Designing a minibinder against the ribonuclease P protein component

A glutamate at the end of a helix marks this site on the ribonuclease P protein component from the Patescibacteria group. Beside it lie backbone groups available for hydrogen bonding and strands bearing leucines. All structures and outcomes here are computed rather than measured, so every effect on binding is a prediction.

Target sequence: MLTRVNRLTGTGNFDRVKEEGSLFQSESFAIAILLREDEEPSRFGFIVSNKISKRANIRNKIKRILREAVKANLPELKSGFDVIFLVKKVALARQTKDIMNEVSVVFKKADLFK

Starting binder sequence: SEELRELFARLKQRAIRAARRKAESGGEAARRAYRYARLMLSGLSYEEAEREARRRGLSLEELIARRVERYMEGALSEEYRGALEELEEEEEED

Co-folded model of the target and the binder:
């Protein structure tokens, strides 16, 4: 669902955002955000640790929900950011609607909206 | 203004990066202080920073530098010890 230009790729990019990005907390996840030096589209990555669930289909389901939430907000989001979702175990017990609402709220806290 | 918000974000980014580099050459206490300072800076909003900077007659850059200094020094006090333990638990999930 998320187009290729909006996907964060590369181990180095992930590591930099994880370690140097600004952190914003929500109940189901945290996000780490790094503002790049260019004005290209913002890029999003999703980390769901095996500690959250050993079952790949469950981890992929959570990633899909988050991708849909990003897509829903994308027209209203600023360019030039690299963003990583760091999923918490609580996400397993949350409804899709609640997770999607959390994404919108945290994006506002992080000043990602135009 | 959007330009000032972007400047603020870049200044915070630079401060976090600099703090990380300094902590890389330090021991475990320095790395914990860095993680605390990063979380505290992350929670500093543009509106709060601009208001405080204006009140104190500081630039945004000067305000951020003083906040980093305060957070790094405060990370070792008992007042912040519980907060540091919570931060370490969350980062272990990564």
């Amino acid at each position: 669902m998320l187009t290729r230009v909006n996907r964060l790729t590369g181990t180095g990019n992930f590591d930099r955002v994880k370690e140097e990005g600004s952190l914003f907390q929500s109940e189901s996840f945290a996000i780490a955000i790094l503002l790049r030096e260019d004005e290209e589209p913002s890029r999003f990555g999703f980390i769901v640790s095996n500690k959250i669930s050993k079952r790949a289909n469950i981890r992929n389901k959570i990633k899909r929900i988050l991708r849909e939430a990003v897509k829903a907000n994308l027209p209203e989001l600023k360019s030039g950011f690299d963003v990583i979702f760091l999923v918490k175990k609580v996400a397993l017990a949350r409804q899709t609607k609640d997770i999607m609402n959390e994404v919108s709220v945290v994006f506002k806290k992080a000043d990602l909206f135009k | 203004s959007e330009e000032l918000r972007e400047l603020f974000a870049r200044l915070k980014q630079r401060a976090i990066r600099a703090a990380r580099r300094k902590a890389e050459s330090g021991g475990e206490a320095a790395r914990r202080a860095y993680r605390y300072a990063r979380l505290m800076l992350s929670g500093l909003s543009y509106e709060e920073a601009e208001r405080e900077a204006r009140r104190r007659g500081l630039s945004l850059e000067e305000l951020i530098a003083r906040r980093v200094e305060r957070y790094m020094e405060g990370a070792l006090s008992e007042e912040y010890r519980g907060a540091l333990e919570e931060l370490e638990e969350e980062e272990e999930e990564d």

The 94-residue binder starts with two helices on the target. From helix 1, Arg17 and Arg20 form salt bridges with that glutamate, Glu20, while Glu6, Arg10 and Gln13 lie against target Leu35. From helix 2, Tyr34, Arg38 and Ser42 hydrogen-bond to the target backbone between Val17 and Leu23. Each step makes substitutions in the parent, the best design so far, and is compared with it.

1. L39R reduces predicted binding. In the parent, Leu39 of helix 2 only grazes target Leu23 and Gln25, yet the arginine variant cannot be placed confidently on the target. Such light contacts do not explain the loss, though a charge here may disturb the binder's own packing.

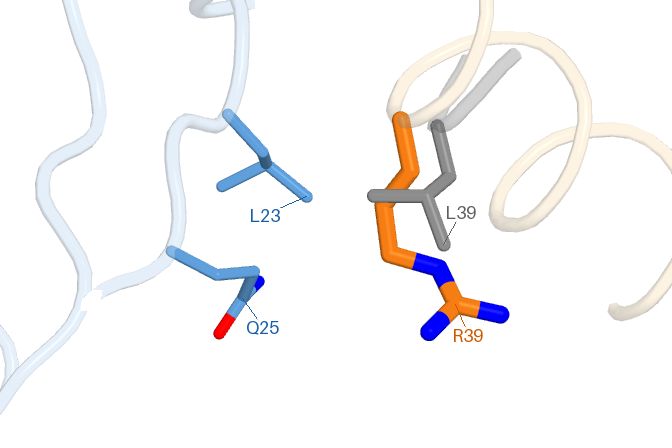
L39R is laid onto the parent's pose, with the old side chain gray, the new one orange, and target Leu23 and Gln25 blue. These views use one predicted model apiece and draw its polar contacts as dashes; a bond that most other predictions lack is treated as absent in the text.

2. R5I leaves predicted binding essentially unchanged, and the parent stays. Binder Arg5, on helix 1, forms a salt bridge with target Asp111, which isoleucine hardly reaches. The bridge seems to add little, as is common for ion pairs exposed to water.

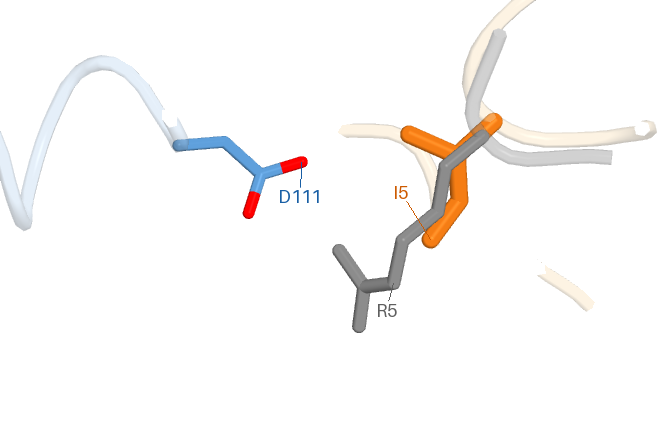
R5I is shown beside target Asp111.

3. Y34N is disfavored by the calculation. Binder Tyr34 hydrogen-bonds to the backbone of target Glu19, and with asparagine no reliable binding mode emerges. Asparagine can also donate a hydrogen bond, but is probably too short to span the same gap.

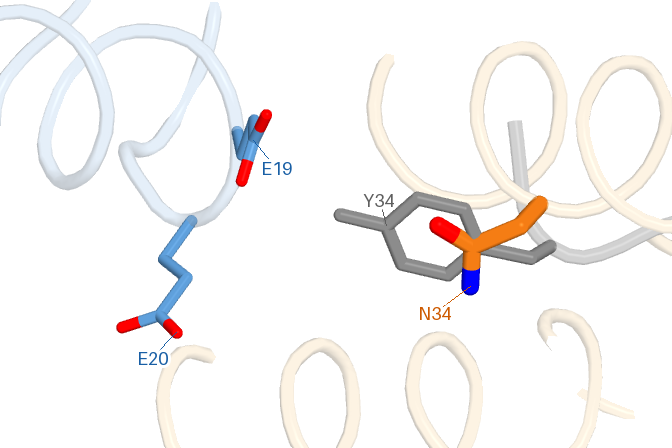
Y34N is shown with target Glu19 and Glu20.

4. R17Y/Y34F is predicted to bind more weakly. The binder gives up both the charge that pairs Arg17 with target Glu20 and the hydroxyl that links Tyr34 to the backbone of target Glu19, and its placement becomes uncertain. Either loss, or both, could be responsible.

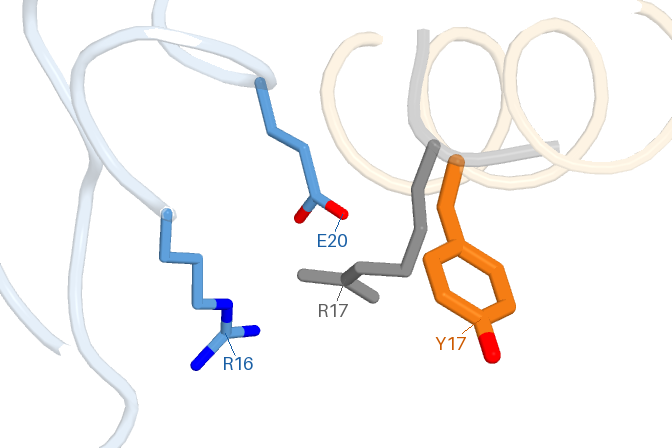
R17Y is laid onto the parent's pose near target Arg16 and Glu20.

5. With D94E, predicted binding is about the same, and the substitution is not kept. Neither acid holds a steady target contact from the binder's C-terminal loop, so an extra methylene has little to alter.

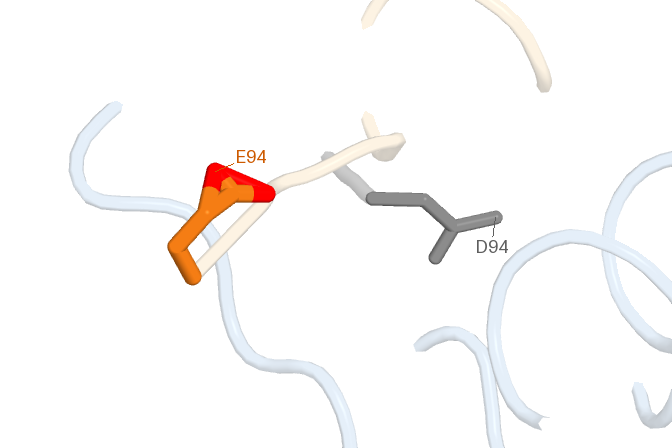
D94E is shown with the parent laid onto the new pose and no target residue close enough to draw.

6. R38Q is inferior by the score. Binder Arg38 hydrogen-bonds to the backbone of target Val17, Lys18, Glu19 and Gly21, and rests against Glu19, Glu20 and Leu23. The glutamine variant finds no dependable position. A guanidinium group suits the free carbonyls at a helix end, and a shorter, neutral amide probably cannot replace it.

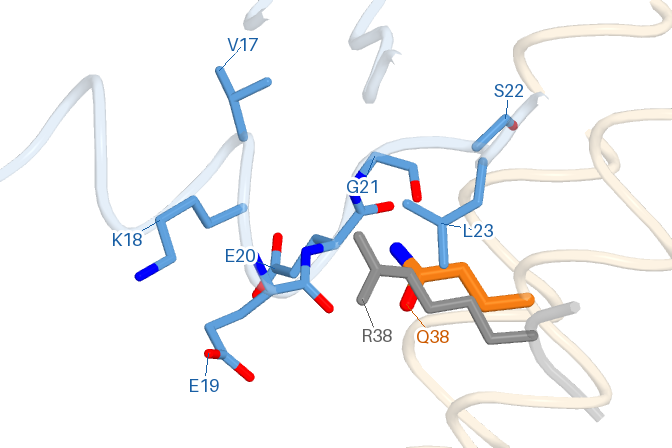
R38Q is laid onto the parent's pose against target Val17 through Leu23.

7. E6R greatly improves predicted binding and is carried forward. The arginine keeps this helix 1 position's contact with target Leu35 and adds a hydrogen bond to the backbone of target Ser79. Elsewhere, binder Glu2 settles against target Lys78, and binder Arg20 gains a salt bridge with target Glu19. Arginine plausibly fits because its stem covers the leucine while its tip donates a hydrogen bond that glutamate cannot.

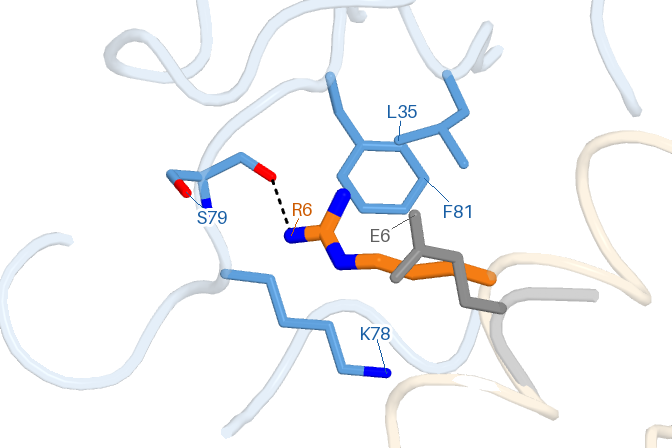
E6R is shown with target Leu35, Lys78, Ser79 and Phe81.

8. R10N/R38N is expected to reduce affinity sharply. In the parent, Arg10 lies on target Leu35, and Arg38 bonds to the backbone of target Val17, Lys18 and Gly21. With two short amides, the complex is no longer modelled with confidence. The result agrees with step 6, but the share due to Arg10 is unknown.

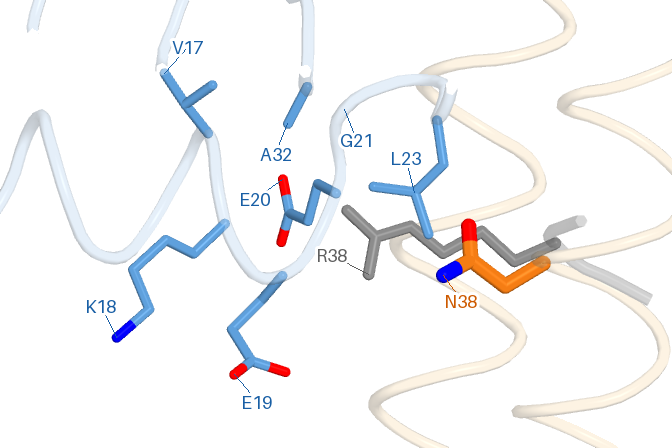
R38N is laid onto the parent's pose near target Val17 through Gly21, Leu23 and Ala32.

9. Predicted binding is reduced by R17Y/D94Q. Binder Tyr17 still touches target Glu20 but cannot form the salt bridge. Binder Asp94, which in this parent pairs with target Lys51, gives way to a glutamine with no lasting contact. Both ion pairs go at once, so neither can be singled out.

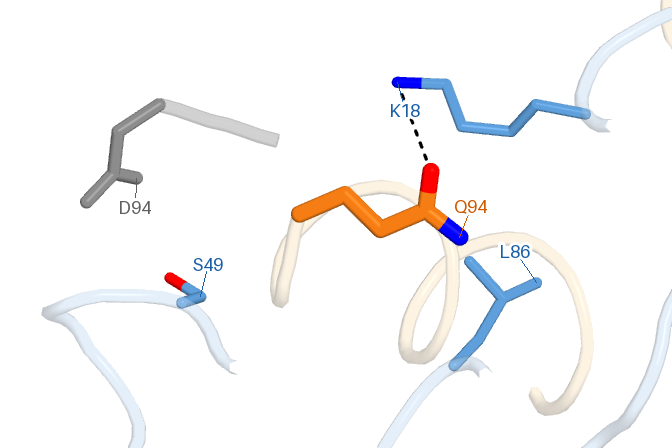
D94Q is shown near target Lys18, Ser49 and Leu86, with the parent laid onto the new pose.

10. The calculation disfavors I16H/D94K. On helix 1, histidine retains the contact of Ile16 with target Glu20 and adds hydrogen bonds to the backbone of Glu19 and Glu20. Binder Lys94 loses the bridge to target Lys51 and only brushes target Lys18. Reversing the charge near these lysines may outweigh the new bonds, or the histidine may carry its own cost.

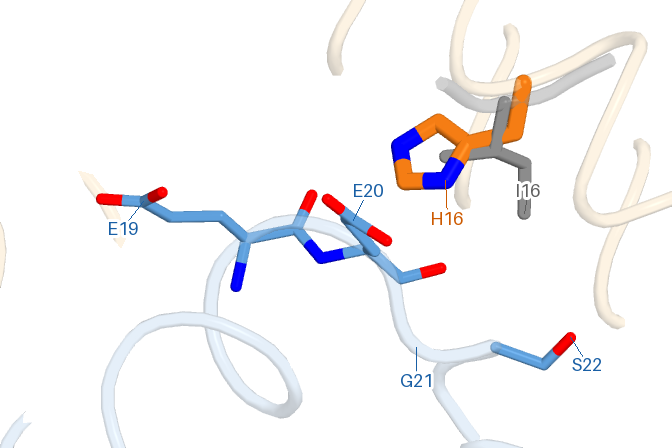
I16H is shown with target Glu19 through Ser22.

11. A83E/E90L is predicted to bind more tightly and becomes the parent. Both substitutions sit on helix 5. Binder Glu83 lightly touches target Gln25, where alanine had no steady contact, and Leu90 trades glutamate's faint contact with Gln25 for packing against target Leu86. Binder Glu86 also gains a salt bridge with target Lys88, and binder Leu87 meets target Leu23. New hydrophobic contact may draw the helix in, although neither substitution is tested alone.

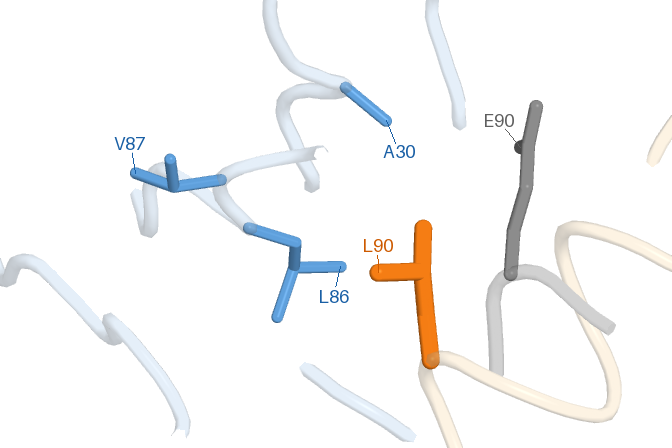
E90L is shown near target Ala30, Leu86 and Val87, with the parent laid onto the new pose.

12. R6E/I16V is inferior to the parent by the score. Binder Glu6 stays on target Leu35 but loses the bond to Ser79, while binder Val16 still meets target Glu20. Binder Arg20 and Arg38 gain contacts, but Glu2, Leu87 and Glu93 lose their packing against target Lys78, Leu23 and Lys51, respectively. Step 7 points to the reversal at position 6 as the likely cause, without clearing the valine.

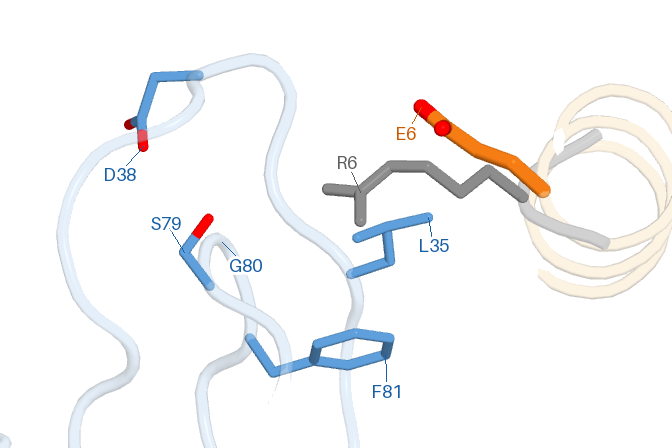
R6E is shown with target Leu35, Asp38 and Ser79 through Phe81.

13. L39Q is expected to reduce affinity. Binder Leu39 scarcely reaches target Gln25, whereas glutamine lies against target Leu35 and bonds to its backbone, with the binder docked differently. These contacts therefore belong to another arrangement and do not simply add to the old ones. Together with step 1, this suggests that a nonpolar residue here supports the parent's binding mode.

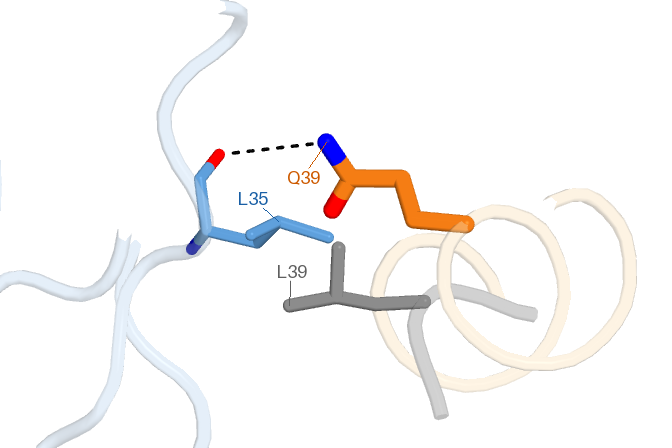
L39Q is shown beside target Leu35, with the parent laid onto the new pose.

14. E91L is favored by the calculation and is kept. On helix 5, Glu91 only skims target Lys18. Leucine nestles against target Lys18, Leu23 and Leu86, and its backbone hydrogen-bonds to Lys18. The backbone of binder Glu93 also bonds to that lysine, and binder Leu87 meets target Gln25. The target's leucines and the lysine's stem apparently form a patch better suited to a hydrophobic group than to an acid.

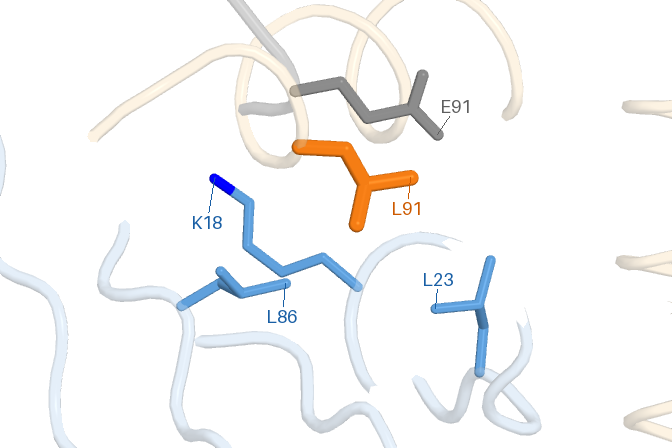
E91L is shown with target Lys18, Leu23 and Leu86.

15. With L90F, the binder is predicted to bind more weakly. Its Leu90 rests on target Leu86 and Lys88, and phenylalanine reaches Ala30 and Val87 as well. However, binder Glu83 and Leu87 lose their packing against target Gln25, as does binder Arg20 against target Glu19. The larger ring may gain its contacts by shifting helix 5.

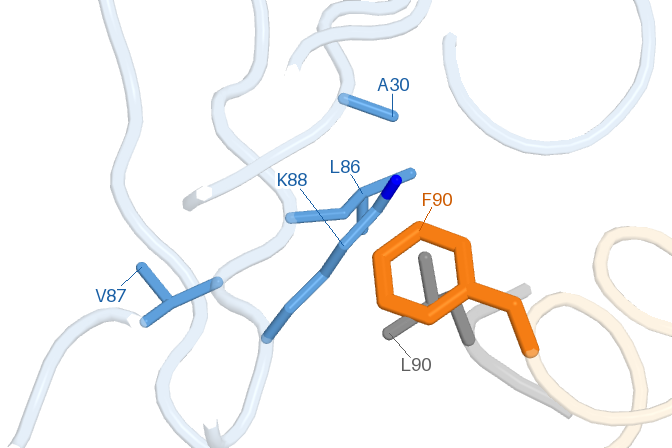
L90F is shown with target Ala30, Leu86, Val87 and Lys88.

16. Predicted binding is effectively unchanged by A9I, which is not retained. Ala9 on helix 1 is in marginal contact with target Leu35, while isoleucine lies against both Leu35 and Phe81. The contacts do not explain why this added packing brings no clear benefit.

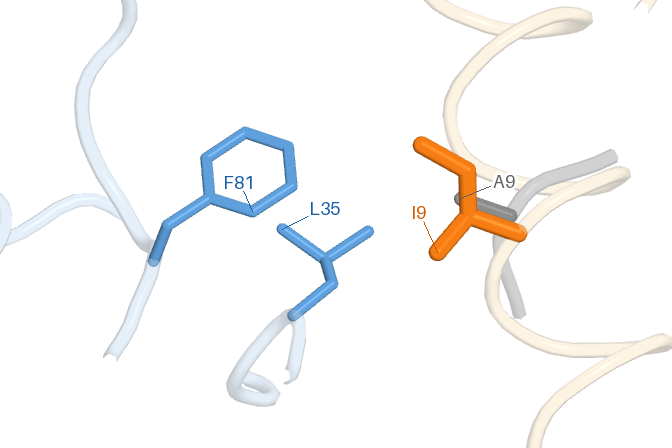
A9I is shown with target Leu35 and Phe81.

The best design overall comes from step 14 and carries E6R/A83E/E90L/E91L. It is far superior to the starting binder by the score, and its interface is predicted with confidence.

Final binder sequence: SEELRRLFARLKQRAIRAARRKAESGGEAARRAYRYARLMLSGLSYEEAEREARRRGLSLEELIARRVERYMEGALSEEYRGELEELEELLEED

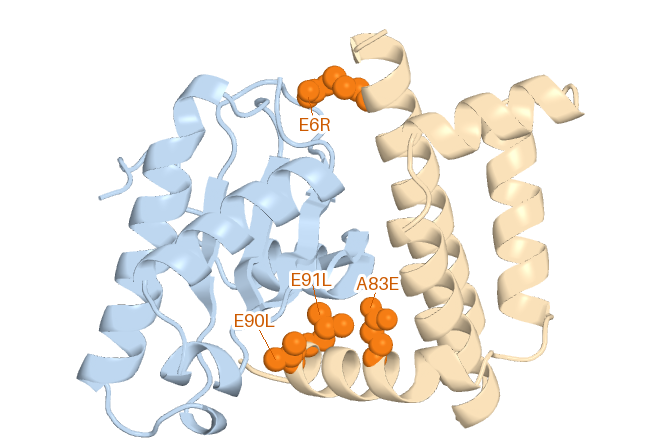
The whole final complex is shown with the target pale blue, the binder pale orange, and side chains that differ from the start as orange spheres.

At the target's helix end around Glu20, the predictions favor long hydrogen-bond donors and positive charge. Binder Arg38 and Tyr34 have the clearest support, since shortening either alone to an amide reduces predicted binding. Binder Arg17 and Arg20 supply salt bridges, though their individual worth is not isolated. Along target Leu35, the calculation strongly favors arginine over glutamate at binder position 6, where it reaches the backbone of target Ser79. Binder Arg10, Gln13 and Ser42 add further modelled bonds to the target backbone, none tested alone.

Over target Leu23 and Leu86, the predictions favor leucine at binder position 91 and, introduced together with Glu83, at position 90. They disfavor phenylalanine at 90 and arginine or glutamine in place of Leu39. Keeping an acid at binder position 94, near the target's lysines, also looks prudent, although it is removed only in paired substitutions. Extra contacts alone are a poor guide: the predicted gains come where new contacts accompany closer engagement elsewhere in the interface.